Biochemist: Which surface of the target does the binder cover?

Structural biologist: A patch made mostly of loops on CaiE, a carnitine operon protein from Bacillota. The binder is a nanobody, numbered sequentially along its chain. All structures and outcomes here are computed, with each change judged from a predicted interface and nothing measured.

Biochemist: The target sequence is: MAQIISFGGHAPQIDPTAYIAESAVIIGNVTIKAGANIWPHTVIRGDESQIIIGENVSIQDNSTVHTYPALPMIIGDNTLVGHNVILHGHSIGKGCLIGMGSILMDATEIGDESIIGAGTMITKKKVIPPRSLVYGMPAKVVRELSQEEVDGVQSEVKLYADLGAEYKKIQGE

The starting binder, our first baseline, is: QVQLQESGGGLVQPGGSLRLSCAASGSVSDDDIFGWYRQPPGKQREWVATILSSGSTHYADSVKGRFAISRDNAKNTVYLQMNDLKPEDTAVYYCNAIDDGDVSWGQGTQVTVSS

Computed backbone of the complex, before any changes:
Amino acid sequence: MAQIISFGGHAPQIDPTAYIAESAVIIGNVTIKAGANIWPHTVIRGDESQIIIGENVSIQDNSTVHTYPALPMIIGDNTLVGHNVILHGHSIGKGCLIGMGSILMDATEIGDESIIGAGTMITKKKVIPPRSLVYGMPAKVVRELSQEEVDGVQSEVKLYADLGAEYKKIQGE
Amino acid sequence: QVQLQESGGGLVQPGGSLRLSCAASGSVSDDDIFGWYRQPPGKQREWVATILSSGSTHYADSVKGRFAISRDNAKNTVYLQMNDLKPEDTAVYYCNAIDDGDVSWGQGTQVTVSS
């Protein structure tokens, strides 16, 4: 069983369809919506402000989601967060891909349907426009995404939503 | 240090509107992030809306489409326009300011929505 921990009068609110890996740790003021899939060793800690995980969001292995003080962390529907990502920003739009090993620092905003390349560091208060391809440490917007690239992210999101549902079935056995 | 004072609360019927104001003074910066939170009776404080230094705005699902946060930098004032108010919007409303990790809160203003 995943560690689901109440803190500060808030218990995590997890949709019954979401997959939560046994080694995941979920603390406090966290909402996890339908079809979300949270993979092994991910920590989601809503002890300063709330964290909202959108529908069909995938948060891959060893990722960390925390909040800047008094600033909620919001991950929009159908976003894929890669392995070993550190999320300490404010908002990630819908339909994004956050590449593995990326660091999103305080009060950062990622516009809808964007791709953050692997190992990217989004520095404090940076705002990424929608449909951006972003790389680097520190991050730079490289170009706008094509519709094919946007659709490709959604194919990956569906793949992980389906896989998460399969893992959830096994977990219930 | 930023000092914050809310005003504009009151009693309103369901479907009505109110505009809350949050006057900021002290070490106010254009880089400050402002937000509105509320504490319903018997519940913990919950996030309502945020306006970032970029001008971007974000809202809790429960108020999206009904509430609008804005700021007037010339007056150092943040507003919350609340439309189509519902009984569940009854709460003490607090504004806050975030300056490089330092968080300041106002004292709150009561909003009561009842038929």
């Amino acid at each position: 069983m995943a560690q689901i921990i109440s803190f500060g009068g808030h218990a995590p609110q997890i949709d019954p369809t979401a997959y939560i890996a046994e080694s995941a740790v979920i603390i406090g003021n966290v909402t996890i919506k339908a079809g979300a899939n949270i993979w092994p060793h991910t920590v989601i800690r809503g002890d300063e402000s709330q964290i909202i995980i959108g529908e069909n969001v995938s948060i891959q292995d060893n990722s960390t989601v925390h909040t800047y003080p008094a600033l909620p962390m919001i991950i929009g529907d159908n976003t894929l967060v890669g392995h070993n990502v550190i999320l300490h920003g404010h908002s990630i739009g819908k339909g994004c891909l956050i590449g593995m090993g990326s660091i999103l620092m305080d009060a950062t905003e990622i516009g809808d349907e964007s791709i953050i390349g692997a190992g990217t560091m989004i520095t404090k208060k940076k705002v990424i426009p929608p449909r951006s391809l972003v790389y680097g440490m520190p991050a730079k917007v490289v170009r706008e995404l094509s519709q094919e690239e946007v659709d490709g992210v959604q194919s990956e999101v569906k793949l992980y939503a389906d896989l998460g549902a399969e893992y959830k079935k096994i977990q219930g056995e | 240090q930023v000092q914050l004072q809310e005003s504009g609360g009151g009693l309103v019927q369901p479907g009505g509107s109110l505009r809350l104001s949050c006057a900021a003074s002290g070490s106010v910066s254009d880089d400050d992030i402002f937000g509105w939170y509320r504490q319903p009776p018997g519940k913990q404080r919950e996030w309502v809306a945020t306006i970032l230094s970029s001008g971007s705005t974000h809202y809790a699902d429960s108020v999206k489409g009904r509430f609008a946060i804005s700021r007037d930098n010339a007056k150092n004032t943040v507003y919350l326009q609340m439309n189509d108010l519902k009984p569940e919007d009854t709460a003490v409303y607090y504004c806050n300011a975030i300056d490089d990790g330092d968080v300041s809160w106002g004292q709150g203003t009561q909003v009561t929505v009842s038929s």

Is binding lost with S to Y at position 53 and I to W at position 98 of the binder?

Structural biologist: No, it's predicted to be preserved, and the baseline stays. In CDR2, S53 only grazes target K125, while Y53 hydrogen-bonds to its backbone and reaches V127. In CDR3, W98 keeps target Y68 and L71, trading A70 for A107 and a bond to the P69 backbone. Binder G101 loses its bond to target Y68, so gains and losses may cancel.

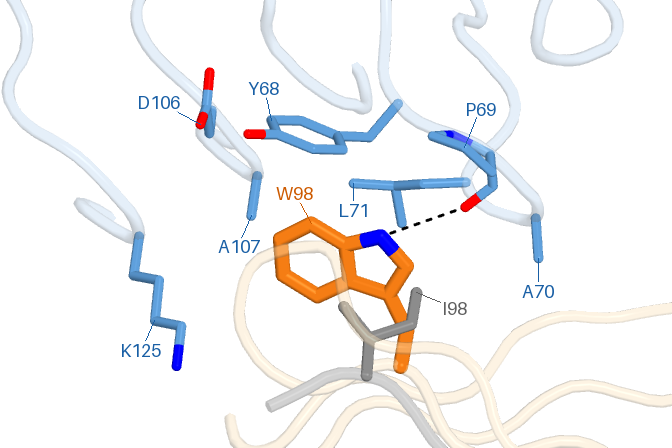
I to W at position 98 near target Y68, L71 and A107, with the old side chain gray, the new one orange and target residues blue. Each close-up shows one of several predicted models, with close polar atoms joined by dashes; the text follows the consensus of the predictions, so the two can differ.

Biochemist: Do S to N at position 54 and D to Y at position 100 hurt or help?

Structural biologist: They hurt predicted binding, so neither is kept. N54 retains serine's hydrogen bond to target E109. Y100 gives up a salt bridge to target K124 and merely brushes Y68, though the pairing leaves the cause uncertain.

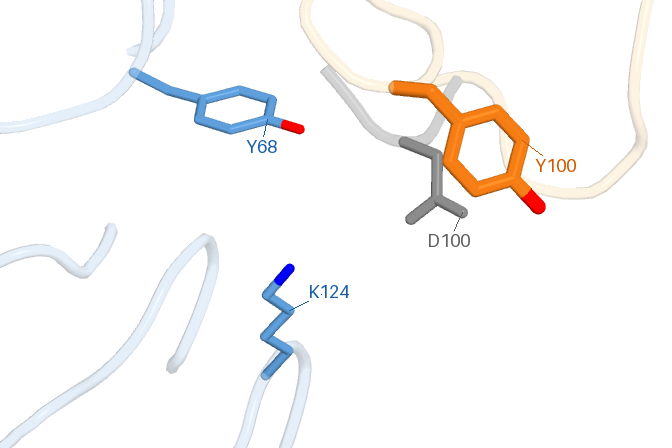
D to Y at position 100, with target Y68 and K124.

Biochemist: Is the design with D to G at position 31 and S to R at position 54 tighter or looser?

Structural biologist: Neither; predicted affinity matches the baseline, which stays. G31, in CDR1, loses the backbone bond to target K125, R54 lets go of target E109, and the K124 bridge disappears, while binder H58 gains a bond to target S91. The lost links seem individually dispensable.

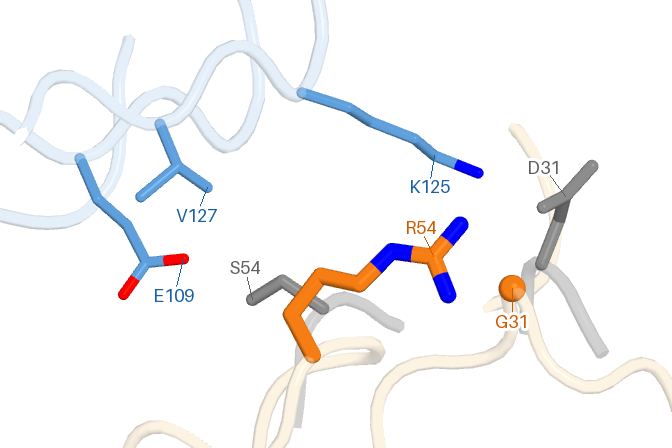
S to R at position 54 and D to G at position 31, with target E109, K125 and V127.

Biochemist: What do S to N at position 56 and D to L at position 99 do to the interaction?

Structural biologist: They tighten it in the prediction, and this becomes the baseline. N56, in CDR2, keeps serine's hydrogen bond to target E109, and the larger amide also rests against it. Position 99 has no lasting target contact either way, and the K124 bridge goes again. A snugger fit at E109 is plausible, but credit can't be divided.

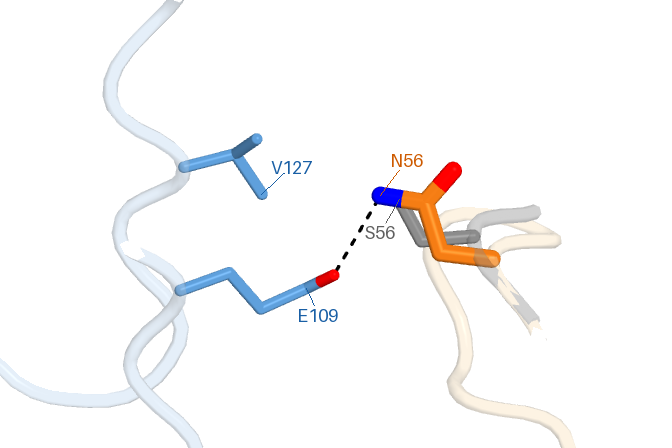
S to N at position 56, with target E109 and V127.

Biochemist: In what direction, if any, do H to F at position 58 and G to S at position 101 move binding?

Structural biologist: Downward, as modelled, so both are dropped. F58 keeps histidine's contacts with target I74 and H90 and adds S91. S101 keeps the backbone bond to target Y68 and leans on that residue. The contacts don't explain the decline.

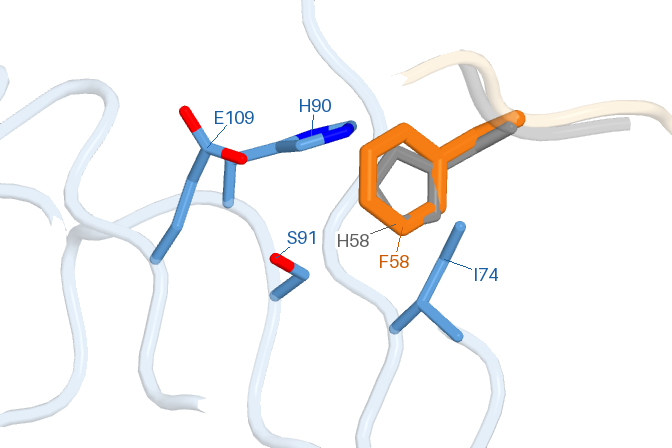
H to F at position 58, with target I74, H90 and S91.

Biochemist: Is binding lost with I to L at position 33 and S to G at position 54?

Structural biologist: Yes, predicted binding declines sharply, and the baseline stands. L33, in CDR1, touches target L71 as isoleucine does, while G54 loses the E109 bond. Arginine loses that bond without such a penalty, so leucine's different branching or glycine's flexibility may be responsible.

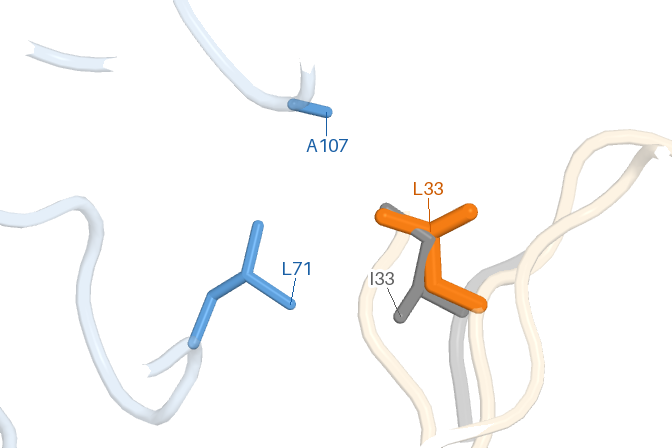
I to L at position 33, with target L71 and A107.

Biochemist: Does G to R at position 101 hurt or help?

Structural biologist: Neither, by the prediction, so glycine stays. Arginine exchanges the backbone bond to target Y68 for contact with P69 and a salt bridge to D106, apparently an even trade.

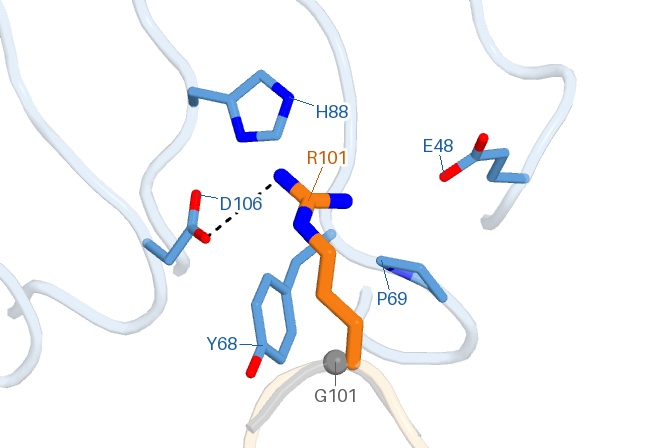
G to R at position 101, with target Y68, P69 and D106.

Biochemist: Relative to the baseline, is T to D at position 50 tighter or looser?

Structural biologist: Tighter, as predicted, and it's carried forward. T50, in CDR2, only skims target L71, P72 and H90. Aspartate settles against L71 and H90 and hydrogen-bonds to H90. Binder H58 also bonds to H90 while leaving I74, and binder W47 reaches target Q50. A carboxylate is a good partner for a histidine ring, which likely explains this single change's gain.

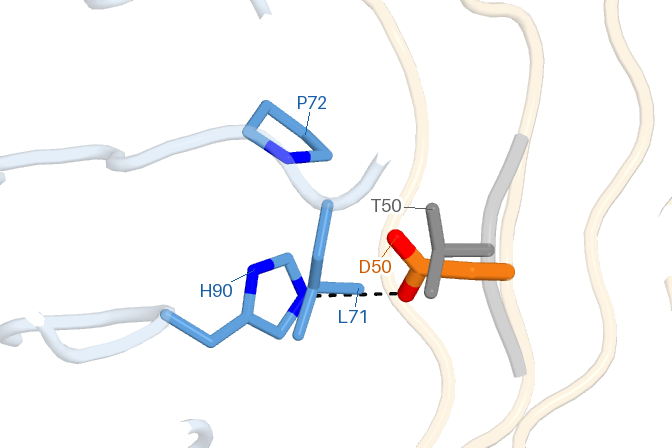
T to D at position 50, with target L71, P72 and H90.

Biochemist: What do N to D at position 56 and D to P at position 100 do?

Structural biologist: They greatly loosen the predicted interaction, and both are discarded. N56 bonds to target E109 and D100 grazes target Y68 in the baseline, but this design can't be placed reliably on the target. Aspartate might repel E109, or proline might distort CDR3.

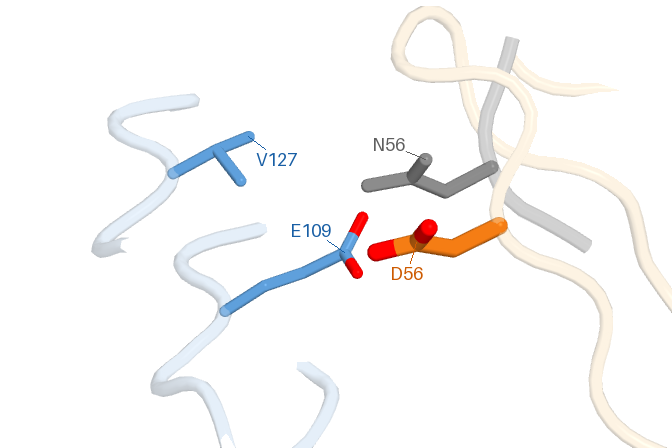
N to D at position 56, with target E109 and V127.

Biochemist: Which way do N to F at position 96 and D to G at position 100 move binding?

Structural biologist: It stays put in the prediction, as does the baseline. N96, at the base of CDR3, hardly meets target A70, whereas F96 lies against A70 and L71. Binder Y37 and W105 close on A70 as I98 leaves it, and G100 makes no stable contact. The packing seems mostly redistributed.

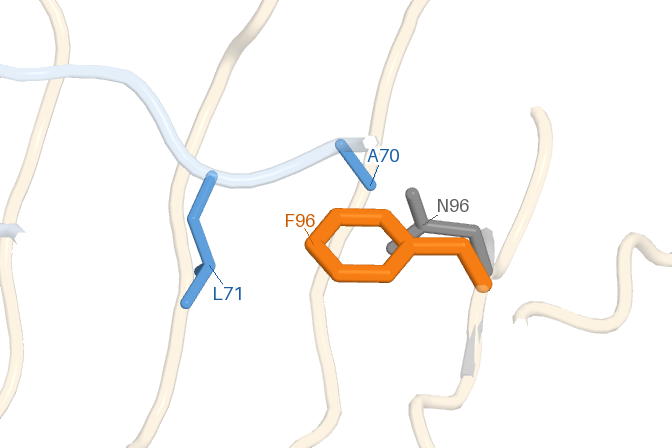
N to F at position 96, with target A70 and L71.

Biochemist: Is binding lost with I to E at position 98?

Structural biologist: Yes, predicted binding declines, so isoleucine stays. It covers target Y68, A70 and L71, whereas glutamate hydrogen-bonds to Y68 and abandons A70 and L71. A charge probably suits this greasy patch poorly, given that tryptophan is tolerated.

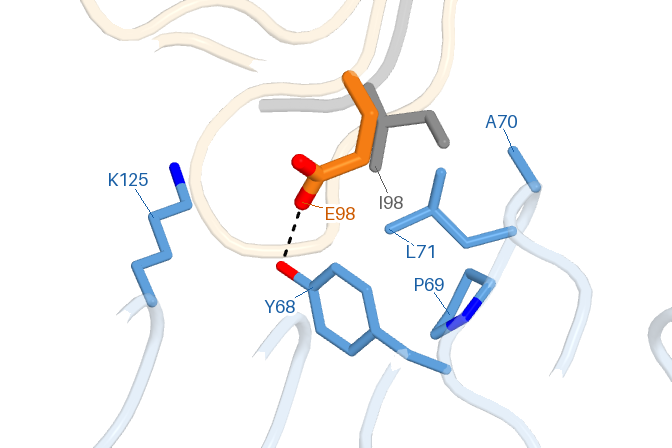
I to E at position 98, with target Y68, A70 and L71.

Biochemist: Do L to M at position 52 and N to L at position 96 hurt or help?

Structural biologist: They help predicted binding, giving a new baseline. L52, in CDR2, touches target H90 and E109, and the longer, flexible methionine also reaches L71 and A107. L96, like asparagine, only grazes target A70, and framework Q44 gains a bond to target H10. The contacts point toward methionine, though it isn't isolated.

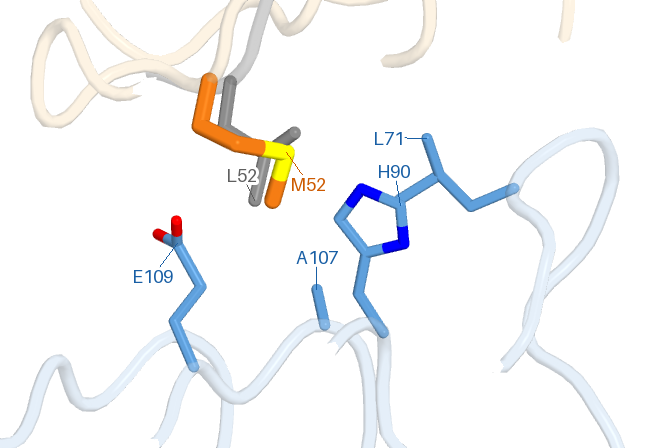
L to M at position 52, with target L71, H90, A107 and E109.

Biochemist: Is the design with N to P at position 56 and V to A at position 103 tighter or looser?

Structural biologist: Looser, as computed, and it's set aside. Proline can't donate asparagine's hydrogen bond to target E109, although binder H58 picks one up. A103, in CDR3, largely loses valine's hold on target P69 and A70, and binder M52 slips off target L71 and H90. Either change could contribute.

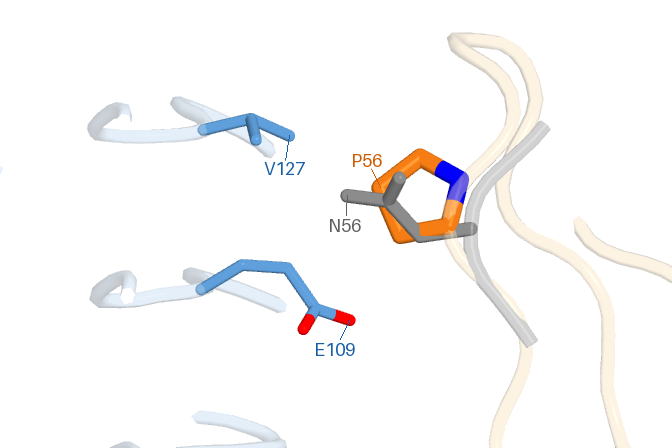
N to P at position 56, with target E109 and V127.

Biochemist: What does D to E at position 31 do to the interaction?

Structural biologist: Nothing notable is predicted, and aspartate stays. Both residues make a backbone hydrogen bond to target K125, so side-chain length probably matters little.

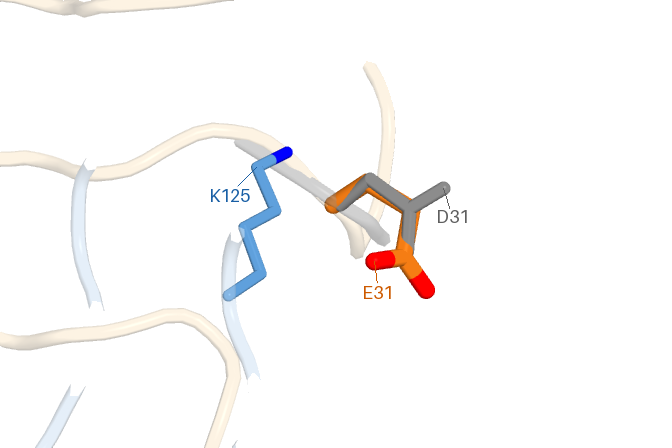
D to E at position 31, with target K125.

Biochemist: In what direction do N to P at position 56 and I to H at position 98 move binding?

Structural biologist: Downward in the prediction, so neither is kept. H98 keeps target A70 and L71, adding Y68 and a bond to the A70 backbone. P56 again forfeits the E109 bond, and binder M52 withdraws from target L71 and A107. Both proline designs disturb M52, which suggests proline reshapes CDR2.

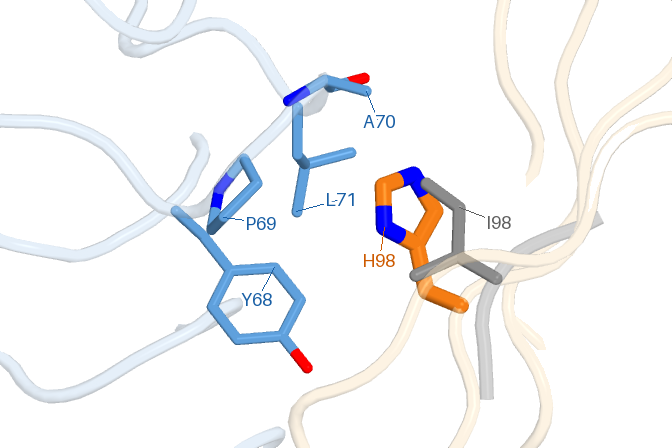
I to H at position 98, with target Y68, A70 and L71.

Biochemist: Is binding lost with H to Y at position 58 and V to T at position 103?

Structural biologist: No, it's expected to hold, and the baseline stays. Y58 still touches target H90 and S91 and adds I74, but swaps histidine's hydrogen bonds to H90 and S91 for a bond to E109. T103 has only a faint hold on target P69 and A70, and the K124 bridge returns.

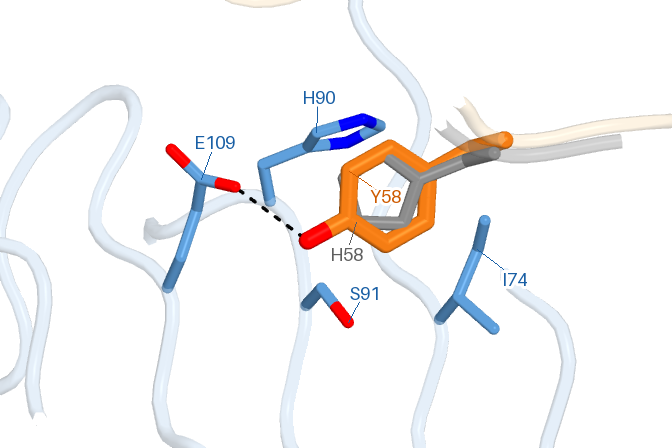
H to Y at position 58, with target I74, H90, S91 and E109.

Biochemist: Does H to Y at position 58 alone hurt or help?

Structural biologist: Neither, as predicted, so histidine stays. Tyrosine makes the same hydrogen-bond swap, while binder Y37 gains a bond to target S49 and binder Q44 releases target G8, G9 and H10. The matching outcomes suggest that threonine at 103 costs little too.

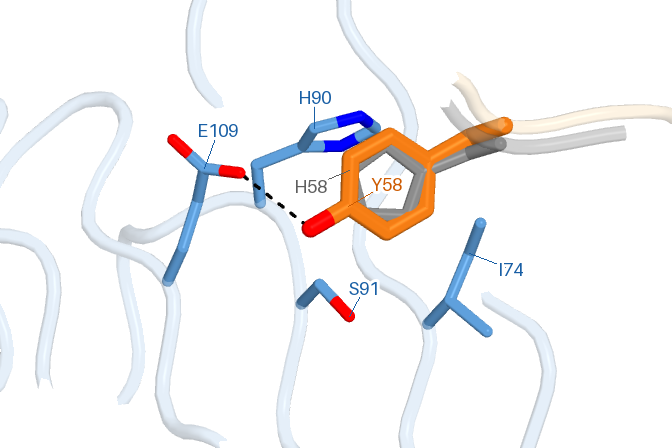
H to Y at position 58 on its own, with target H90, S91 and E109.

Biochemist: Which design is best overall?

Structural biologist: The one carrying T to D at position 50, L to M at position 52, S to N at position 56, N to L at position 96 and D to L at position 99. It's predicted to bind far better than the start, with a confidently modelled interface.

Its sequence is: QVQLQESGGGLVQPGGSLRLSCAASGSVSDDDIFGWYRQPPGKQREWVADIMSSGNTHYADSVKGRFAISRDNAKNTVYLQMNDLKPEDTAVYYCLAILDGDVSWGQGTQVTVSS

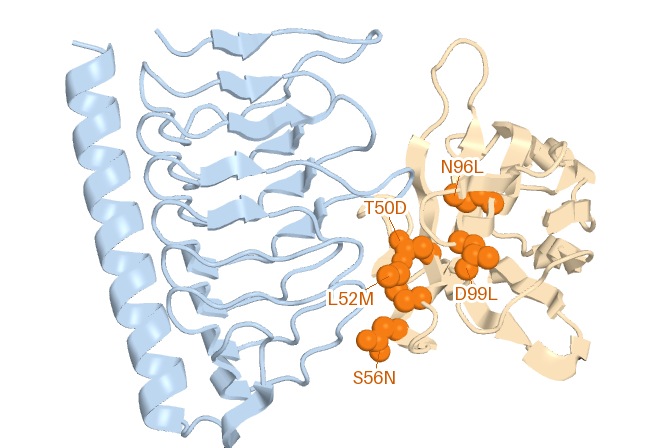
The final complex, with the target pale blue, the binder pale orange and side chains that differ from the start as orange spheres.

Biochemist: So what does this target want from a binder?

Structural biologist: The predictions favor polar partners around target H90 and E109. The clearest case is aspartate at binder position 50, facing H90. They also favor a hydrogen-bond donor such as asparagine at 56, histidine or tyrosine at 58, and flexible methionine at 52 reaching toward target L71, though the evidence for 52 and 56 comes from paired changes.

Along the target loop from Y68 to L71, they favor largely nonpolar side chains, as in binder I33, I98 and V103. Framework Y37 and W47 support the interface at target A70, P72 and I74, and binder D61 pairs with target K33, but none of these is varied. Binder positions 31 and 101 tolerate some change, and the salt bridge to target K124 looks optional.

The predictions argue against glutamate at 98 and probably proline at 56. They also warn against the pairs behind the steepest drops: leucine at 33 with glycine at 54, and aspartate at 56 with proline at 100.